The target is a DUF1653 domain-containing protein.

Target sequence: MAAPAAPDAITRDDRLMAAKALGYRSIEDATDYRNSSKQDREFADMCEWFSLHRMRHQAPRVPAAARWRHKKRGTEYEVVAVGELQMSSNMLVDGSSVVIYRGDDDRHWVRCEDEFHDGRFEKVETT

Starting minibinder sequence: SRRRRRRIRVKLSDLTLGDLETFREIGKRKMDKVYDLMDKIYKIKSSGNEIDLDKFTEEELDQLEGVLPYFMDFKEKVDRVFKKN

Predicted starting complex, target first:
Amino acid sequence: MAAPAAPDAITRDDRLMAAKALGYRSIEDATDYRNSSKQDREFADMCEWFSLHRMRHQAPRVPAAARWRHKKRGTEYEVVAVGELQMSSNMLVDGSSVVIYRGDDDRHWVRCEDEFHDGRFEKVETT
Amino acid sequence: SRRRRRRIRVKLSDLTLGDLETFREIGKRKMDKVYDLMDKIYKIKSSGNEIDLDKFTEEELDQLEGVLPYFMDFKEKVDRVFKKN
């Protein structure tokens, strides 16, 4: 008999982010025994929300050891990231050069190279 | 009704697959009905299909109308924590 998948524990960081999101000054305030049942349910749900967000963004986006094979060609690849396509003014066509970039939230984005360099982005100089 | 379906569609159009996955997991821990509903929507969207609310039962539409404001509020609050100025 297979055991059910165990849920991950709510961490202190999850609780801190949940408290912040709900406007509490601290975990102590968010867990105050005087809070209403509605407040307690909201805090518990928000903690779970942040734990799920953490697990989604901290788990490998694709397992690092996973290999993918093009069935017809037989060539093998490693998925580096899953990203969101951005198209403002230029269409992506077969053979287009793209820029893949990562925000501070670890989300990946893809944009046509010409569009990335069309002036909407500037290089930040290191000091 | 038609107006209800429009309000639901507008809310659903703002949700990513990641959002739906998260709401599905939260729903799993609360009630099987919410899990099933989020899973149904996730599968339609992940397949690249348009969500056709005419194929949802009145009970499903009632559940969506009841739970979506809660999930949208949570998404907004989480997004605010992570957004840059």

All structures and effects on binding described here are computed, not measured.

## Trial 1: E25D/K77A

Is E25D/K77A predicted to weaken binding? Yes, it is, compared with the starting design, which serves as the reference until a variant beats it. In the reference, binder E25 on helix 2 rests against target L52, and binder K77 on helix 4 against target M46. Both changes shorten the side chain, and the variant cannot be placed reliably on the target. Lost reach may be the cause, but the two effects cannot be separated.

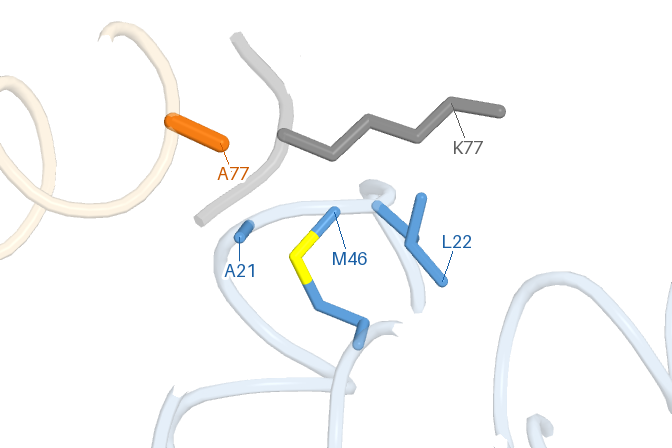
K77A is shown with the old side chain in gray, the new one in orange and target A21, L22 and M46 in blue. Here and below, any dashes link polar atoms that lie close in one sampled model; the description keeps to bonds found in a majority of the models.

## Trial 2: F74D

If we swap in F74D, does the modelled binder hold onto the target any differently? Yes, it is predicted to lose hold. The ring of binder F74, on helix 4, lies against target E42, D45, M46 and W49. With aspartate, no dependable bound arrangement emerges, probably because it removes nonpolar surface and brings a negative charge near two acidic residues.

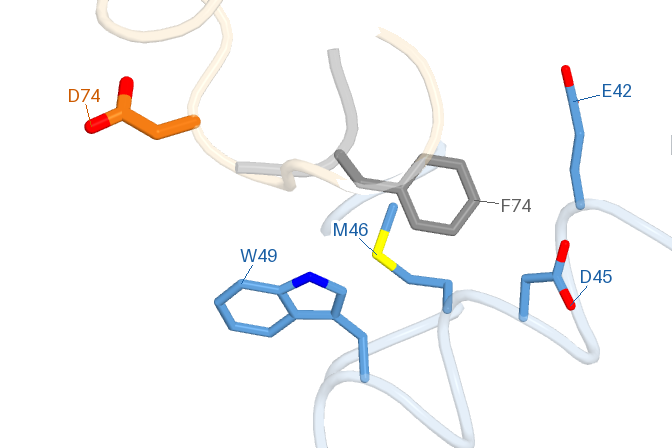
F74D is overlaid on the reference pose beside target E42, D45, M46 and W49.

## Trial 3: V78I

Would you expect V78I to make the binder stick better? No, predicted binding stays roughly where it was. Binder V78 on helix 4 sits against target W49 and F50. Isoleucine keeps both and reaches target H53, while the binder shifts and its K77 meets target A21. The added contacts bring no clear benefit, so valine stays.

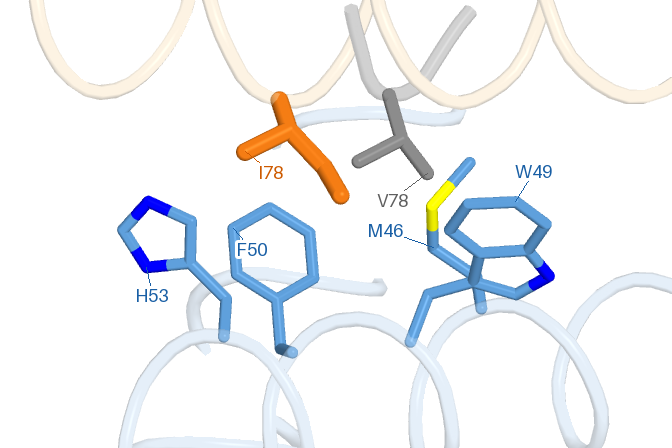
V78I is shown with target M46, W49, F50 and H53.

## Trial 4: E21W/E25K

Does E21W/E25K tend to improve or spoil predicted binding? It seems to do neither. On helix 2, binder E21 only grazes target R56, whereas tryptophan lies against both L52 and R56. Lysine at binder position 25 keeps the contact with target L52, and binder V78 picks up target M46. This part of the helix appears tolerant of size and charge, but neither change is kept.

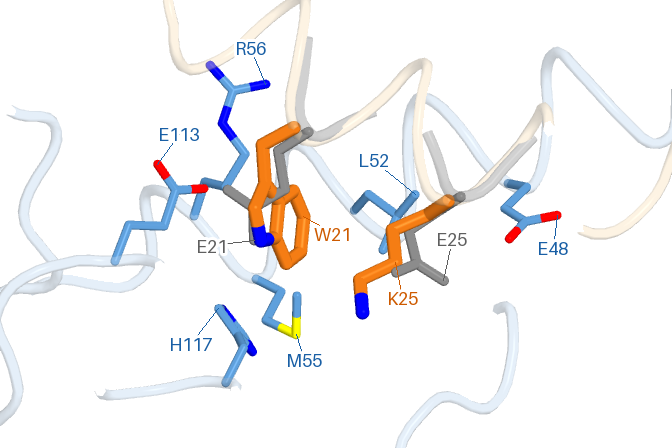
E21W/E25K is shown near target E48, L52, M55 and R56, with the old binder overlaid on the new pose.

## Trial 5: F74E

Does F74E weaken computed binding? Yes, it does. The contacts of binder F74 with target E42, D45, M46 and W49 give way to an uncertain placement. Glutamate is longer than aspartate yet also fares worse than phenylalanine, which suggests that a carboxylate suits this partly greasy, partly acidic patch poorly at either length.

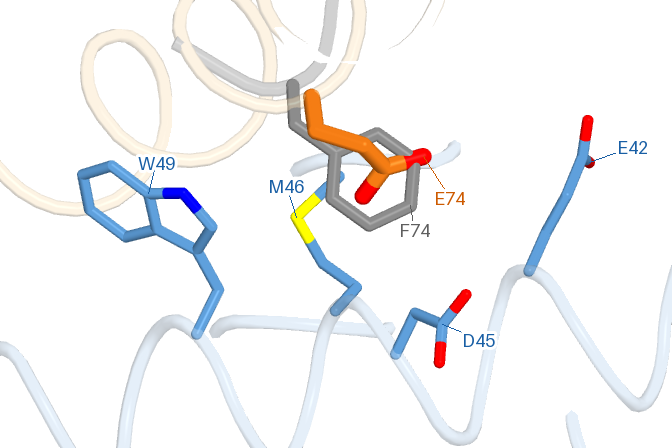
F74E is superimposed on the reference pose among target E42, D45, M46 and W49.

## Trial 6: V81G

With V81G swapped in, is the binder expected to hold on any differently? Yes, its predicted hold loosens. Binder V81, late in helix 4, nestles against target A21 and F50, and the glycine variant has no trustworthy position on the target. Glycine removes the nonpolar side chain and tends to destabilize helices, and either effect could be responsible.

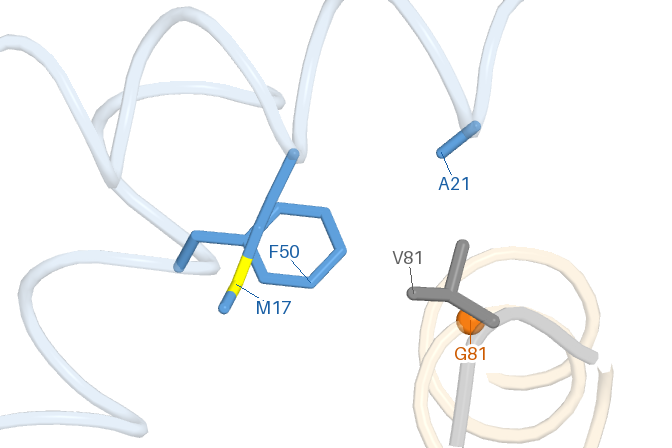
V81G is laid over the reference pose next to target M17, A21 and F50.

## Trial 7: V78W

Does V78W make the modelled binder stick better? No, it makes predicted binding worse. Binder V78 fits against target W49 and F50, but with tryptophan no convincing complex is found. Since isoleucine is tolerated here, the likely problem is bulk: a double ring may not fit between the binder helix and the target's own aromatic side chains.

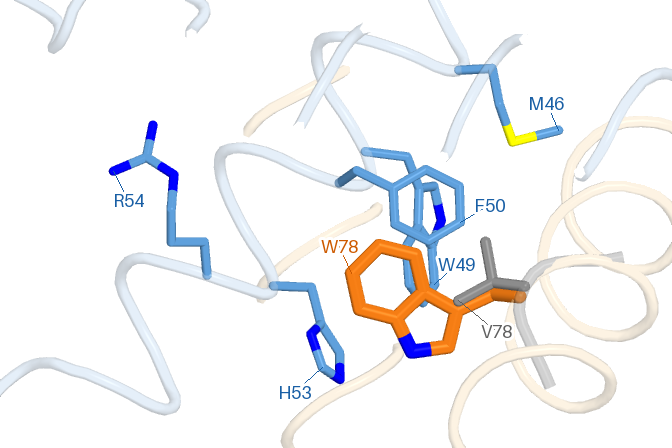
V78W is overlaid on the reference pose with target M46, W49, F50, H53 and R54.

## Trial 8: K77R

Is K77R expected to improve binding or spoil it? Apparently neither. Binder K77 leans on target M46, and arginine does the same while also reaching target L22. Both side chains offer a long stem and a positive tip, which may explain why they are interchangeable here. The reference keeps lysine.

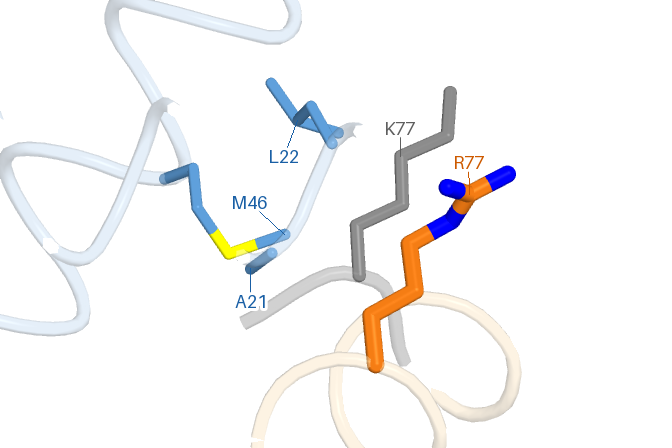
K77R appears beside target A21, L22 and M46.

## Trial 9: R29F/R80M

Is binding predicted to weaken with R29F/R80M? Yes, it is. Binder R29 on helix 2 lies along target E48 and forms a salt bridge with it, while binder R80 on helix 4 has no lasting target contact. The variant's placement is unreliable. Phenylalanine cannot form the salt bridge, making it the natural suspect, though R80M may contribute.

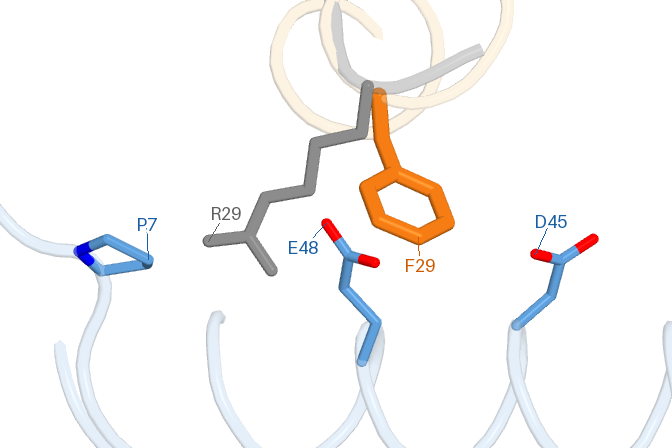
R29F is superimposed on the reference pose near target P7, D45 and E48.

## Trial 10: R29E

If we put in R29E, does the computed hold on the target differ? Yes, it weakens. The salt bridge from binder R29 to target E48 is no longer possible, and no clear bound arrangement remains. Two negative charges would now face each other, so the result supports a preference for a positive residue here.

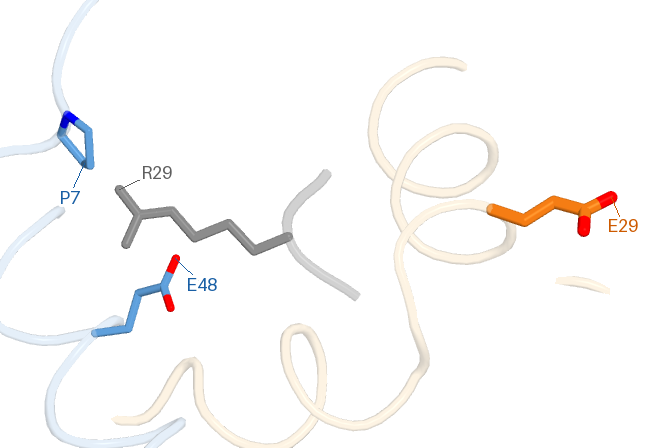
R29E is laid over the reference pose beside target P7 and E48.

## Trial 11: E21N

Would you expect E21N to help the binder stick? No, computed binding stays about level. Binder E21 just brushes target R56, and asparagine makes no consistent target contact, while elsewhere binder K75 comes to rest on target W49. The glutamate probably contributes little in this design. The change is not kept.

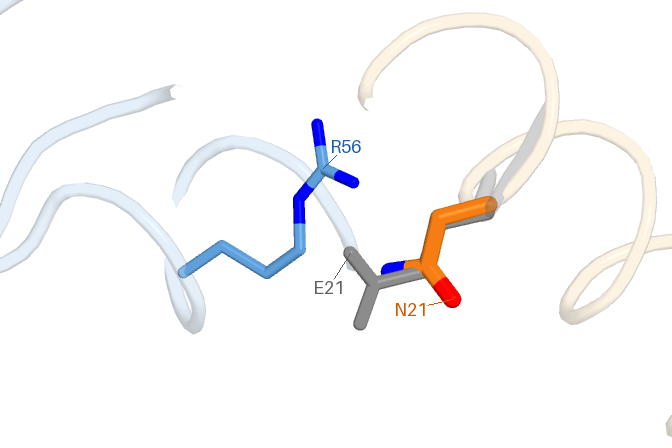
E21N is shown near target R56, with the old binder placed on the new pose.

## Trial 12: F82L

Does F82L tend to improve or spoil modelled binding? It tends to improve it, and the variant becomes the reference. Binder F82, near the end of helix 4, touches target M17, F50 and H53, whereas leucine touches only F50 and H53. A smaller, more flexible nonpolar side chain may settle more easily against these rings, but the contacts alone do not explain the gain.

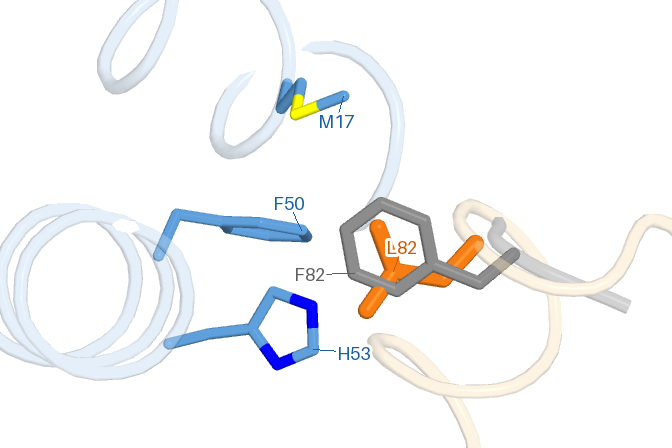
F82L is shown with target M17, F50 and H53.

## Trial 13: E21N/K77E

Does E21N/K77E weaken predicted binding? Yes, and by a wide margin. In the F82L reference, binder E21 skims target R56, and binder K77 rests against target A21 and M46. The variant cannot be positioned with any certainty. Because E21N alone makes little difference in the starting design, K77E is the likelier cause, perhaps because it brings another negative charge toward the target's acidic E42 and D45.

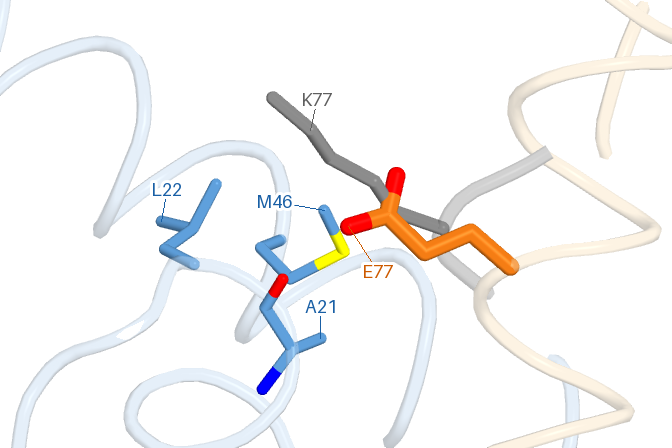
K77E appears next to target A21, L22 and M46.

## Trial 14: F74I/V78A

If we swap in F74I/V78A, does the modelled binder hold on any differently? Yes, it is predicted to hold on far better, and both changes join F82L in the reference. Binder I74 keeps the contacts with target M46 and W49 but drops those that phenylalanine makes with E42 and D45. Binder A78 still meets target W49 and F50. Elsewhere, binder I26 gains contact with target E48 and binder Y70 settles against target D45, although binder K30 nears the like charge of target R41.

Smaller nonpolar side chains may let the helices seat more snugly. Since the changes arrive together, this trial credits neither alone.

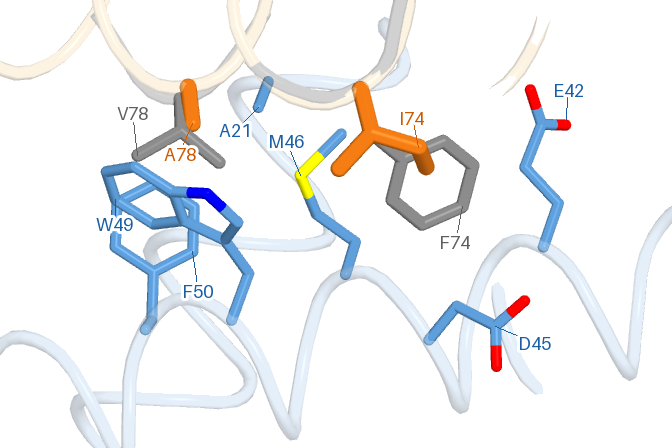
F74I/V78A is shown with target E42, D45, M46, W49 and F50, the old binder overlaid on the new pose.

## Trial 15: R29K

Is R29K expected to make the binder stick better? No, predicted binding remains much the same, and arginine stays. Lysine at binder position 29 preserves the salt bridge with target E48. Set beside the phenylalanine and glutamate variants, this suggests that the positive charge matters more than which residue supplies it.

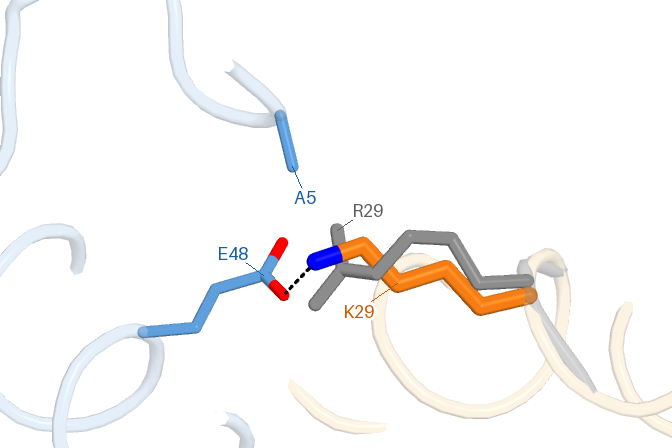
R29K is shown near target A5 and E48, with the old binder superimposed on the new pose.

## Trial 16: K45R

Does K45R improve or spoil computed binding? It seems to do neither, and it is not kept. Binder position 45 lies on helix 3, where neither lysine nor arginine makes a persistent target contact. Little effect is expected from a change that preserves charge outside the main interface.

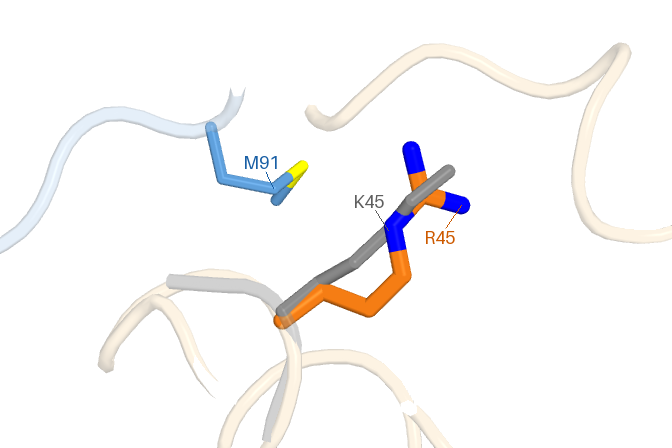
K45R is shown with target M91, the old binder laid over the new pose.

## Trial 17: R29K/A78V

Is R29K/A78V predicted to weaken binding? Yes, it is. Binder K29 keeps the salt bridge with target E48 and also lies against it, while binder V78 adds target M46 to its contacts with W49 and F50. Binder I26 gains target W49, and binder E25 and D73 move away from the like charges of target E48 and E42. However, binder K77 loses a salt bridge with target E42.

Since R29K alone has little effect, the return to valine is the probable cause. Its extra bulk may alter how helix 4 sits, despite the added contacts.

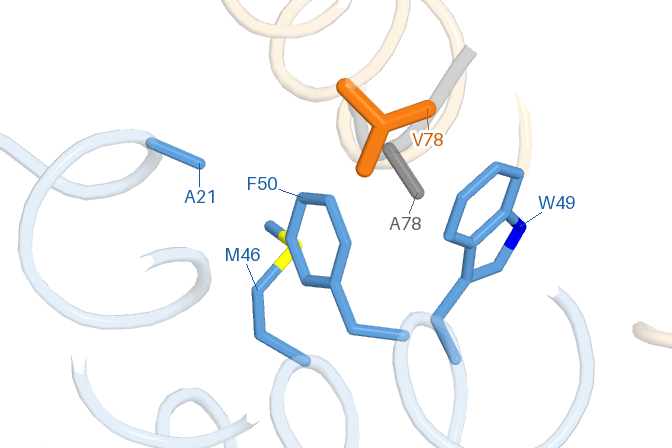
A78V is shown among target A21, M46, W49 and F50.

## What this target wants from a binder

The best design overall is F74I/V78A/F82L, which is predicted to bind far better than the starting design and has a confidently modelled interface.

Final sequence: SRRRRRRIRVKLSDLTLGDLETFREIGKRKMDKVYDLMDKIYKIKSSGNEIDLDKFTEEELDQLEGVLPYFMDIKEKADRVLKKN

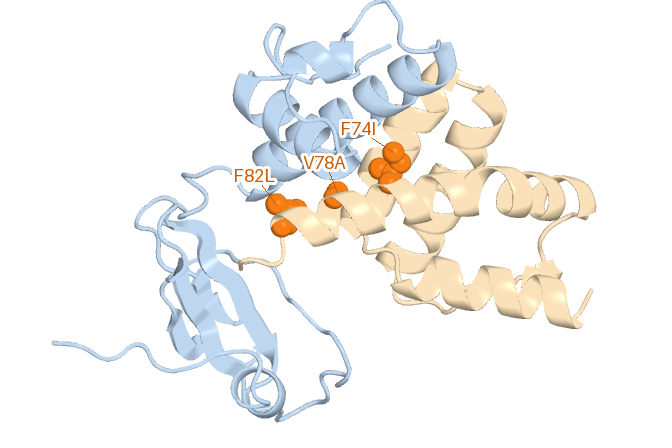
The whole final complex shows the target in pale blue and the binder in pale orange, with the side chains of F74I/V78A/F82L as orange spheres.

The predictions favor compact nonpolar side chains along binder helix 4. I74 and A78 cover target M46, W49 and F50, binder V81 meets target M17, K20, A21 and F50, and binder L82 lies against target W49, F50 and H53. More contacts do not reliably help, and the evidence points to a small residue at 78. The separate value of isoleucine at 74 is untested.

Around this patch, the predictions favor positive charges facing the target's acids: arginine or lysine at binder 29 for target E48, and a long positive side chain at binder 77, where lysine pairs with target E42. Binder T22 and F23 also contact target W49, and binder I26, K30 and Y70 contact target D45, though no trial varies them. Binder positions 21 and 45 tolerate the changes tried, and 25 accepts lysine alongside E21W.

The predictions disfavor acidic residues at binder 29 and 74, and probably at 77, as well as tryptophan at 78 and glycine at 81.